# Shaping a minibinder's interface with a PqqD family protein

The target is a PqqD family protein from Bacteria candidate phyla.

Target sequence: MEESFKPRISCRFKIRQDIESWIGFFETRGVLTFNEAGAFIAGQMEGGKTIRQIGEAAKDRFPNMEDPMNEVISIAEQLKEAGLFE

Starting binder sequence: NPNGAFVDGIGFNPAELKREGKGMGPEEYKRVFLESFRRAVRNLLRRAREEGRMTREDVRKQFRAVIRFLRQLVDEDLQRRLWRVLDEVMAE

Structure prediction before any mutation:
Amino acid sequence: MEESFKPRISCRFKIRQDIESWIGFFETRGVLTFNEAGAFIAGQMEGGKTIRQIGEAAKDRFPNMEDPMNEVISIAEQLKEAGLFE
Amino acid sequence: NPNGAFVDGIGFNPAELKREGKGMGPEEYKRVFLESFRRAVRNLLRRAREEGRMTREDVRKQFRAVIRFLRQLVDEDLQRRLWRVLDEVMAE
């Protein structure tokens, strides 16, 4: 996936925090669960940030994350395969 | 890696179950719903064990969130039975 790509998650998909867990629901795919870092990364996919910019945000927010760019690309590819991008 | 990021599809779709439940009696629908939920918990526990990205407590926390989300979609009886099923599967 290109670092210049600007992912945008469907407005029909909302991620909700419940205590120490994060979930999303999309009618054709059902329930998705995230950890805190995954939910943060997905929450950046509003169409205004490139993969590179999201990786920078993830590194700032989660400084112990070993490979923020790889984590962002992994999340983005999974959400793309699930059909959640606009 | 516990410091990484992840997303996971848990194979549980309440909208699909509602569509499939048309023409079922209420108890039959609830049994189908509960069996789908049970299978989803078992599958996520199995993957957590095999992949090592989640603990059993992480799985429990995630399904607690799912049940709380479902409060908007199911009646009080099904809600109580969902909690019971979660406890049963976690005790296996």
């Amino acid at each position: 996936m290109e670092e210049s790509f600007k992912p945008r998650i469907s407005c029909r998909f909302k991620i909700r925090q419940d205590i120490e867990s994060w979930i999303g629901f999309f009618e054709t795919r059902g329930v998705l669960t995230f950890n805190e870092a995954g939910a943060f990364i997905a929450g950046q996919m509003e169409g205004g940030k490139t993969i590179r910019q999201i990786g920078e945000a993830a590194k700032d927010r989660f400084p112990n994350m070993e490979d923020p760019m790889n984590e962002v690309i992994s999340i983005a590819e999974q959400l793309k395969e699930a059909g959640l991008f606009e | 890696n516990p410091n990484g990021a992840f997303v996971d599809g848990i194979g549980f779709n309440p909208a699909e179950l509602k569509r499939e439940g048309k023409g079922m009696g209420p108890e039959e629908y609830k049994r189908v719903f509960l069996e789908s939920f049970r299978r989803a918990v078992r599958n996520l526990l199995r993957r957590a064990r095999e992949e090592g990205r989640m603990t059993r407590e992480d799985v429990r926390k995630q399904f607690r969130a799912v049940i709380r989300f479902l409060r908007q979609l199911v009646d009080e009886d099904l809600q109580r039975r969902l909690w019971r099923v979660l406890d049963e599967v976690m005790a296996e």

All structures here are predicted, and every change in binding is computed from them rather than measured.

## The binder's strand and aromatic side chains

Step 1 changes the binder's Asp8 to Asn, and predicted binding goes up. Both residues pair the binder's strand with target Thr33 through backbone hydrogen bonding, so the direct contact does not explain the gain. Removing a negative charge may help, as may new packing elsewhere, of binder Pro14 against target Val31 and binder Arg68 against target Ile19. This variant becomes the parent, the design on which the next substitution is made.

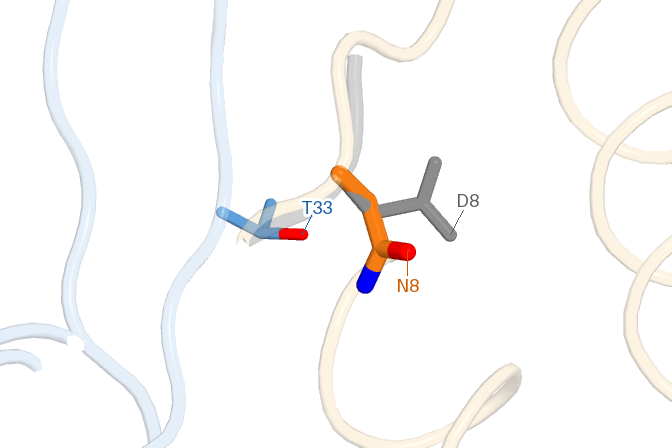
Asp8 to Asn beside target Thr33, with the old side chain in gray, the new one in orange and the target in blue. In every panel, a dashed line is a polar contact in that particular model; only those that persist from model to model count as bonds in the text.

In step 2, with Ile10 to Phe, the binder's predicted affinity falls sharply. Ile10, in the loop after the strand, rests against target Val31 and hydrogen bonds to its backbone. Phenylalanine touches target Val31 and Thr33 but gives up the backbone bond, suggesting that the ring fits only by disturbing the main chain. Ile10 stays.

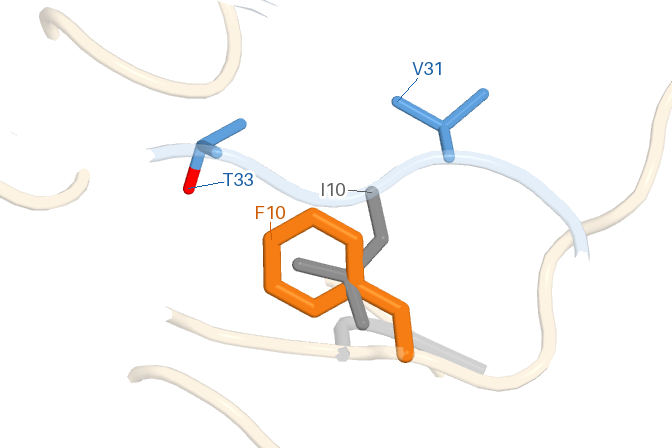
Ile10 to Phe, with target Val31 and Thr33.

The binder bearing Phe69 to Leu, step 3, is predicted to fall far short of the parent. This residue of the third helix trades contact with target Phe25 for target Ile23. Binder Pro14, Ala15 and Arg68 also lose their packing against target Val31, Glu27 and Asp18, respectively. A branched aliphatic group seems a poor replacement for one aromatic ring meeting another, and Phe69 is kept.

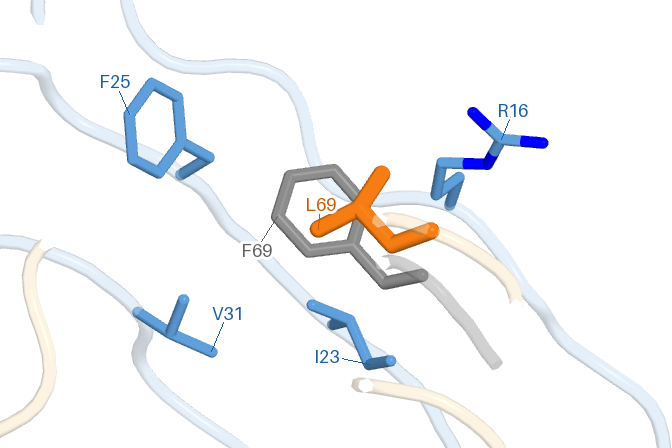
Phe69 to Leu, with target Arg16, Ile23, Phe25 and Val31.

Step 4 takes Phe12 to Tyr, and modelled binding drops steeply. In the parent, this loop residue pairs its backbone with target Val31. The variant cannot be placed reliably on the target, so there are no new contacts to explain why an added hydroxyl costs so much. The parent is unchanged.

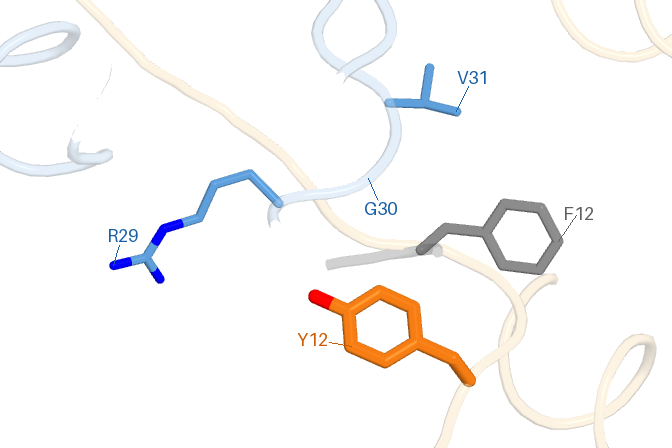
Phe12 to Tyr, laid onto the parent's pose, with target Arg29, Gly30 and Val31.

With Phe6 to Arg in step 5, computed affinity falls a long way. In the loop before the strand, arginine preserves the packing and backbone hydrogen bonds with target Asn35, while binder Ala65 loses touch with target Ile23. These contacts hardly account for so large an effect, though a flexible, charged side chain may suit the site less than a ring does. Phe6 remains.

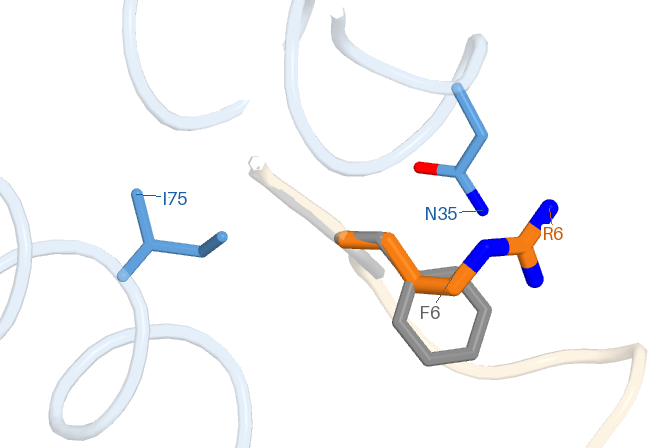
Phe6 to Arg, with target Asn35 and Ile75.

## Around the target's Leu32, Phe25 and Thr33

In step 6, the binder bearing Gly9 to Gln is predicted to outperform the parent. Glycine only grazes target Val31 and Leu32, whereas glutamine lies against Leu32 and hydrogen bonds to target Arg29 and Glu81. Having a side chain at this strand position apparently outweighs some lost packing by binder Pro14 and Arg68, and replacing flexible glycine may also steady the strand. Gln9 joins Asn8 in the parent.

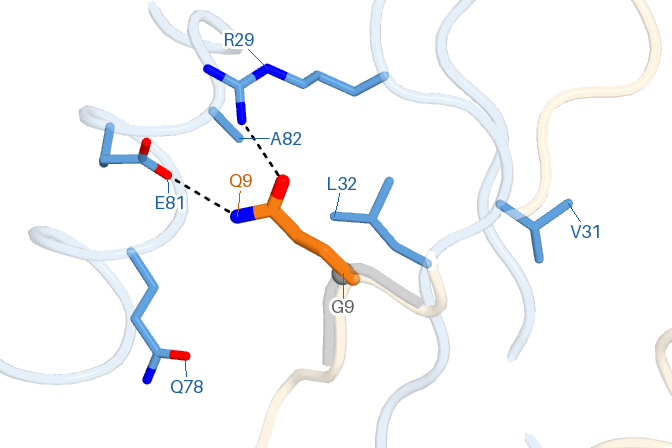
Gly9 to Gln, with target Arg29, Val31, Leu32 and Glu81.

Step 7 changes Phe69 to Gln, and predicted binding goes down. In the current parent, the ring lies against target Arg16 and Phe25. Glutamine keeps only the Phe25 contact, and renewed packing of binder Pro14 on target Val31 does not compensate. A polar amide probably offers too little nonpolar surface here, and the substitution is dropped.

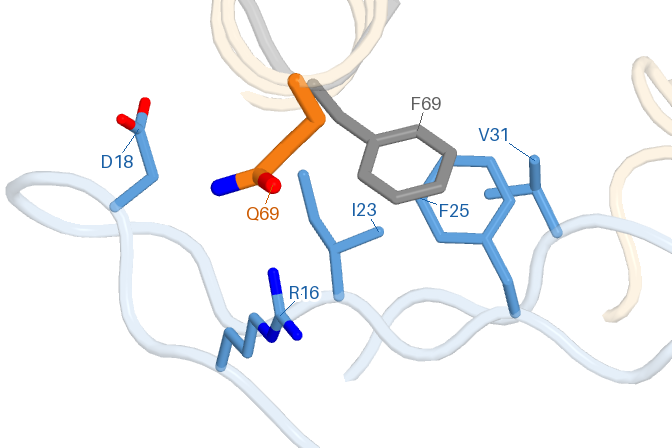
Phe69 to Gln, with target Arg16, Asp18, Ile23 and Phe25.

With Phe6 to Trp in step 8, expected affinity stays about where it was. Tryptophan retains the packing on target Phe34 and Asn35 and the backbone bonds to Asn35, and it also reaches target Thr33. Set beside the arginine result, this suggests that the site favors an aromatic residue but gains little from a larger one. The parent keeps Phe6.

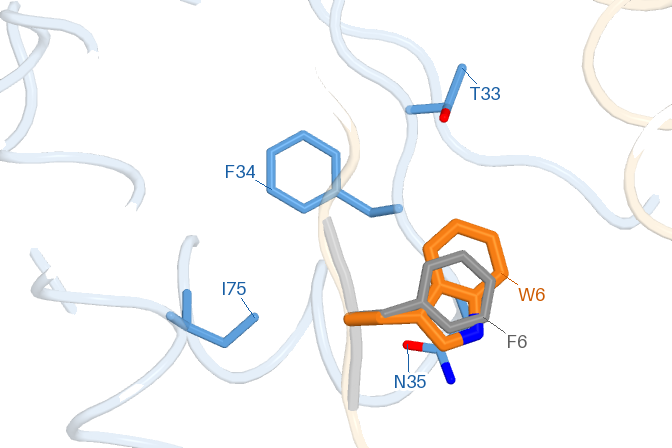
Phe6 to Trp, with target Thr33, Phe34, Asn35 and Ile75.

The binder bearing Gln9 to Val, step 9, is predicted to perform like the parent. Valine still covers target Leu32 but lacks the hydrogen bonds to target Arg29 and Glu81, while binder Asn8 gains a hydrogen bond to target Thr33. The advantage over glycine may therefore owe more to covering Leu32 than to glutamine's polar tip. Gln9 is retained.

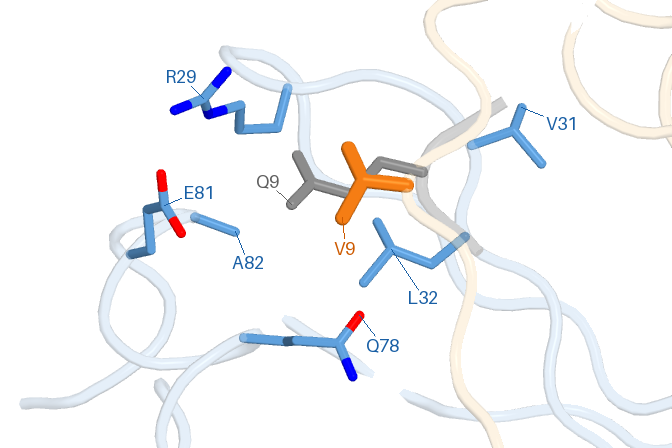
Gln9 to Val, with target Arg29, Leu32, Glu81 and Ala82.

Step 10 returns Asn8 to Asp, and computed binding stays put. Backbone pairing with target Thr33 persists. Binder Arg68 gains packing on target Asp18, while binder Phe6 loses contact with target Phe34 and binder Arg53 loses its salt bridge to target Glu71. Since undoing the first step costs nothing evident, its benefit may depend on the surrounding sequence. Asn8 stays in the parent.

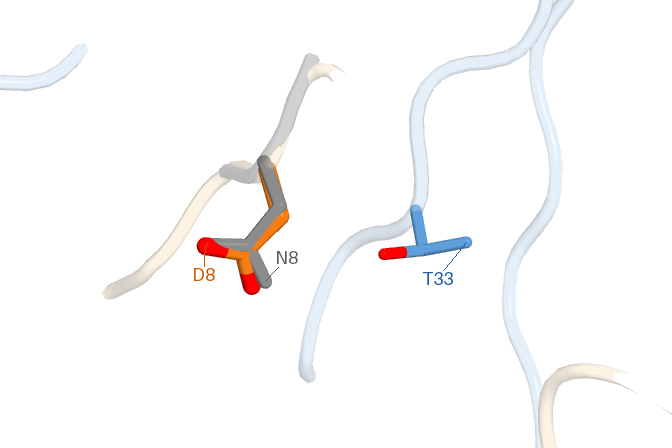
Asn8 to Asp, with target Thr33.

With Ile10 to Gln in step 11, predicted affinity falls. Glutamine maintains the backbone bond and packing with target Val31, and adds packing and a hydrogen bond with target Thr33. However, binder Gln9 loses its bond to target Glu81, and binder Val66 replaces Ala65 against target Ile23. The new hydrogen bond may not repay the cost of drawing an amide out of water. Ile10 is kept.

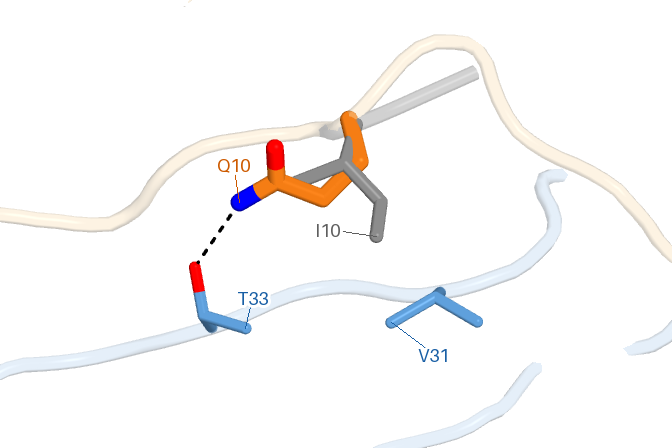
Ile10 to Gln, with target Val31 and Thr33.

## The binder's third helix near target Arg16 and Asp18

In step 12, the binder bearing Gln72 to Asp is modelled as binding much like the parent. Neither residue makes a lasting contact with the target, which probably explains why this helix position tolerates a new charge. The substitution is not carried forward.

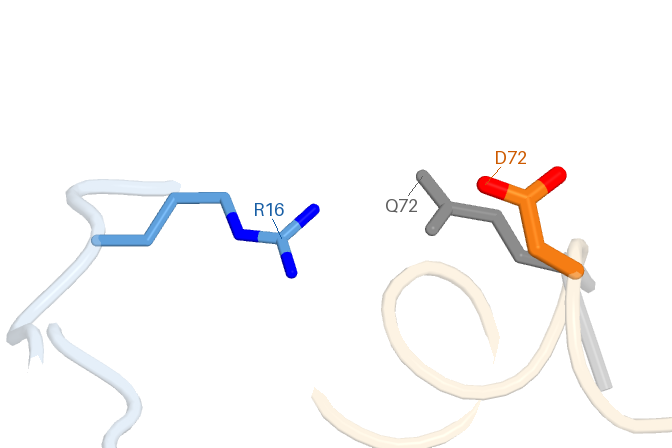
Gln72 to Asp, with target Arg16.

Step 13 changes Arg68 to Glu, and predicted binding goes down. Arginine forms a salt bridge with target Asp18, while glutamate merely leans on target Ile19. Some packing is gained elsewhere, but the losses include the salt bridge from binder Lys61 to target Glu20. A negative charge is plausibly unwelcome beside this acidic stretch of the target. Arg68 remains.

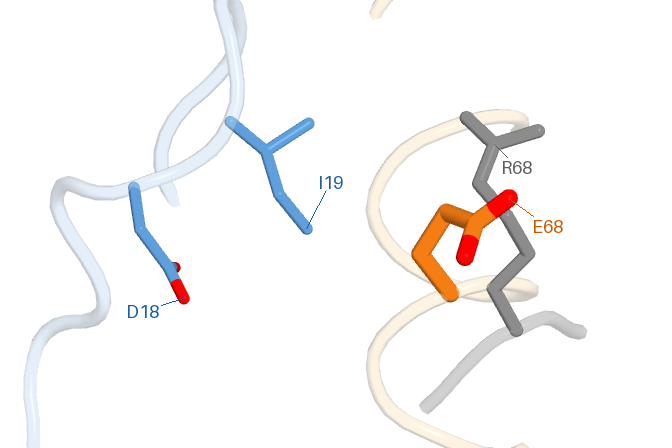
Arg68 to Glu, with target Asp18 and Ile19.

With Phe69 to Arg in step 14, computed affinity falls sharply. Arginine forms a salt bridge with target Asp18 and touches target Trp22, but it leaves target Phe25 and brings a positive charge close to target Arg16. The binder shifts on the target, and the backbone of its Phe12 now pairs with target Arg29 instead of Val31. Charge repulsion and the missing ring may both contribute. Phe69 stays.

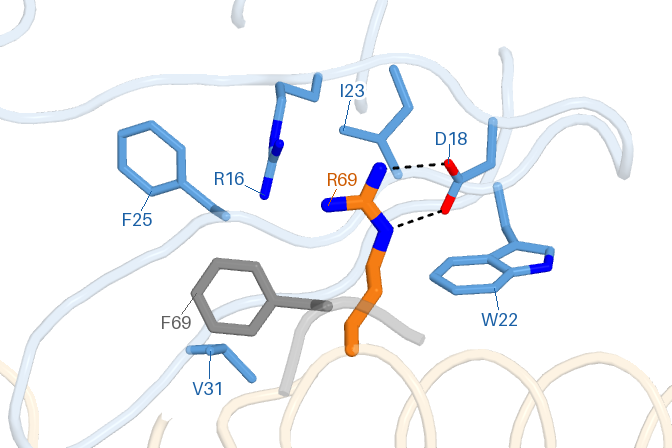
Phe69 to Arg, with target Arg16, Asp18, Trp22 and Phe25.

## The target's Val31 and its acidic loops

The binder bearing Ile10 to Leu, step 15, is predicted to outperform the parent. Leucine holds the backbone bond and packing with target Val31 and extends to target Thr33. Binder Asn8 gains a hydrogen bond to that threonine, and binder Pro14 meets target Val31 again. Phenylalanine and glutamine also reach Thr33, so leucine's likely merit is doing so while both staying nonpolar and preserving the backbone pairing. Leu10 enters the parent.

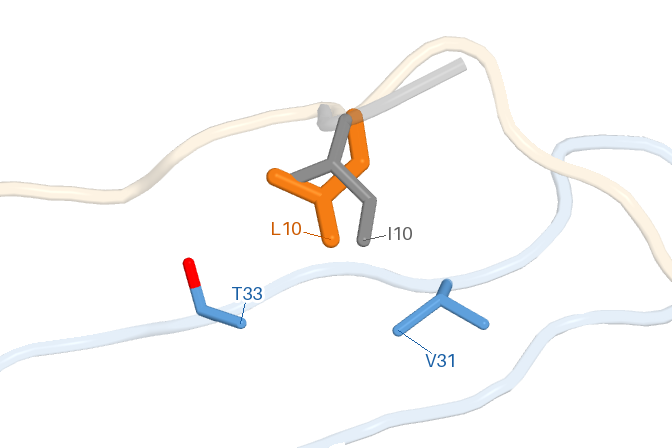
Ile10 to Leu, with target Val31 and Thr33.

Step 16 takes Phe12 to Gln, and modelled binding goes far down. As with tyrosine, no dependable arrangement of the complex emerges. Phe12 engages target Val31 through its backbone, so its ring may serve to hold the binder's own loop in shape, though the interface contacts cannot confirm this. Phe12 is kept.

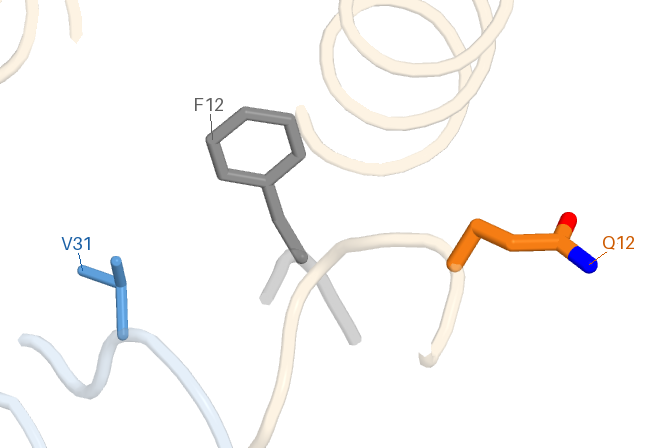
Phe12 to Gln, laid onto the parent's pose, with target Val31.

With Lys61 to Ala in step 17, expected affinity is essentially unchanged. This residue of the third helix loses its salt bridge to target Glu20, yet still touches that glutamate and keeps its backbone hydrogen bond to target Ser21. The charge pair seems to contribute little, as is common when water competes for both partners. The parent retains Lys61.

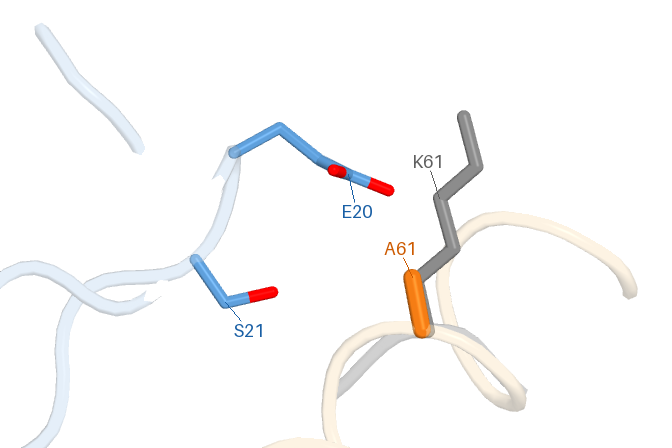
Lys61 to Ala, with target Glu20 and Ser21.

In step 18, the binder bearing Ala15 to Phe is predicted to underperform the parent. Alanine, in the first helix, only brushes target Phe25 and Glu27, while phenylalanine presses against these and target Phe26. Meanwhile, binder Pro14 loses its packing on target Phe25, binder Arg19 its salt bridge to target Glu27, and binder Gln9 its hydrogen bond to target Arg29. The ring appears to crowd out existing interactions, and Ala15 stays.

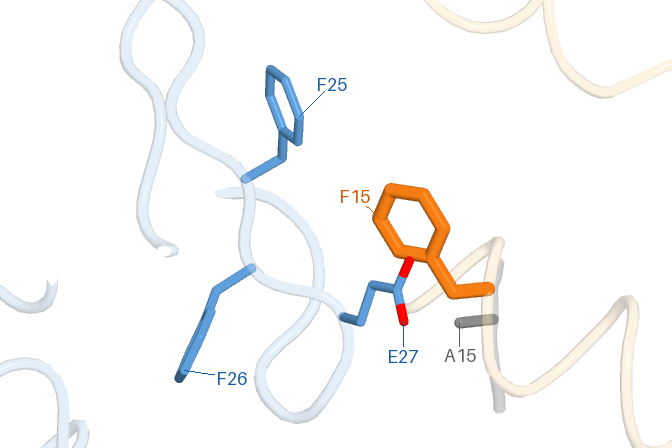
Ala15 to Phe, with target Phe25, Phe26 and Glu27.

## The interface as a whole

The best design combines Asp8 to Asn, Gly9 to Gln and Ile10 to Leu. It is predicted to bind far better than the starting binder, and its interface is modelled with confidence.

Final binder sequence: NPNGAFVNQLGFNPAELKREGKGMGPEEYKRVFLESFRRAVRNLLRRAREEGRMTREDVRKQFRAVIRFLRQLVDEDLQRRLWRVLDEVMAE

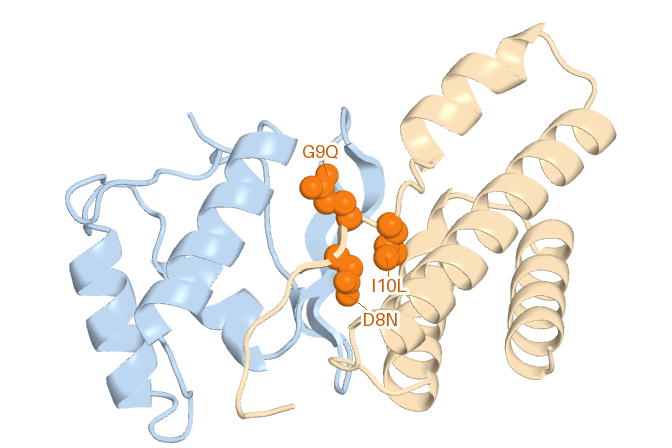
The final complex, with the target in pale blue, the binder in pale orange and the side chains that differ from the start as orange spheres.

The predictions favor a binder whose residues 6 to 12 pair their backbone with the target's Val31, Thr33 and Asn35. Along this segment they prefer an aromatic residue at position 6, a side chain at position 9 that covers target Leu32, such as glutamine or valine, and leucine at position 10. Position 12 accepts neither replacement tried for phenylalanine, while asparagine's edge over aspartate at position 8 appears only before Gln9 is present. Binder Val7 sits against target Leu32, Phe34, Ile75 and Gln78, although no substitution tests its importance.

On the binder's third helix, the predictions favor phenylalanine at position 69, against target Phe25, and arginine over glutamate at position 68, beside target Asp18. Positions 61 and 72 tolerate the substitutions tried. The changes to avoid are arginine at position 6, a bulky ring at 10 or 15, a polar amide at 10, a negative charge at 68 and loss of the ring at 69. Extra contact alone does not ensure better predicted binding, and it is most promising when it leaves the backbone pairing and the packing on target Phe25 intact.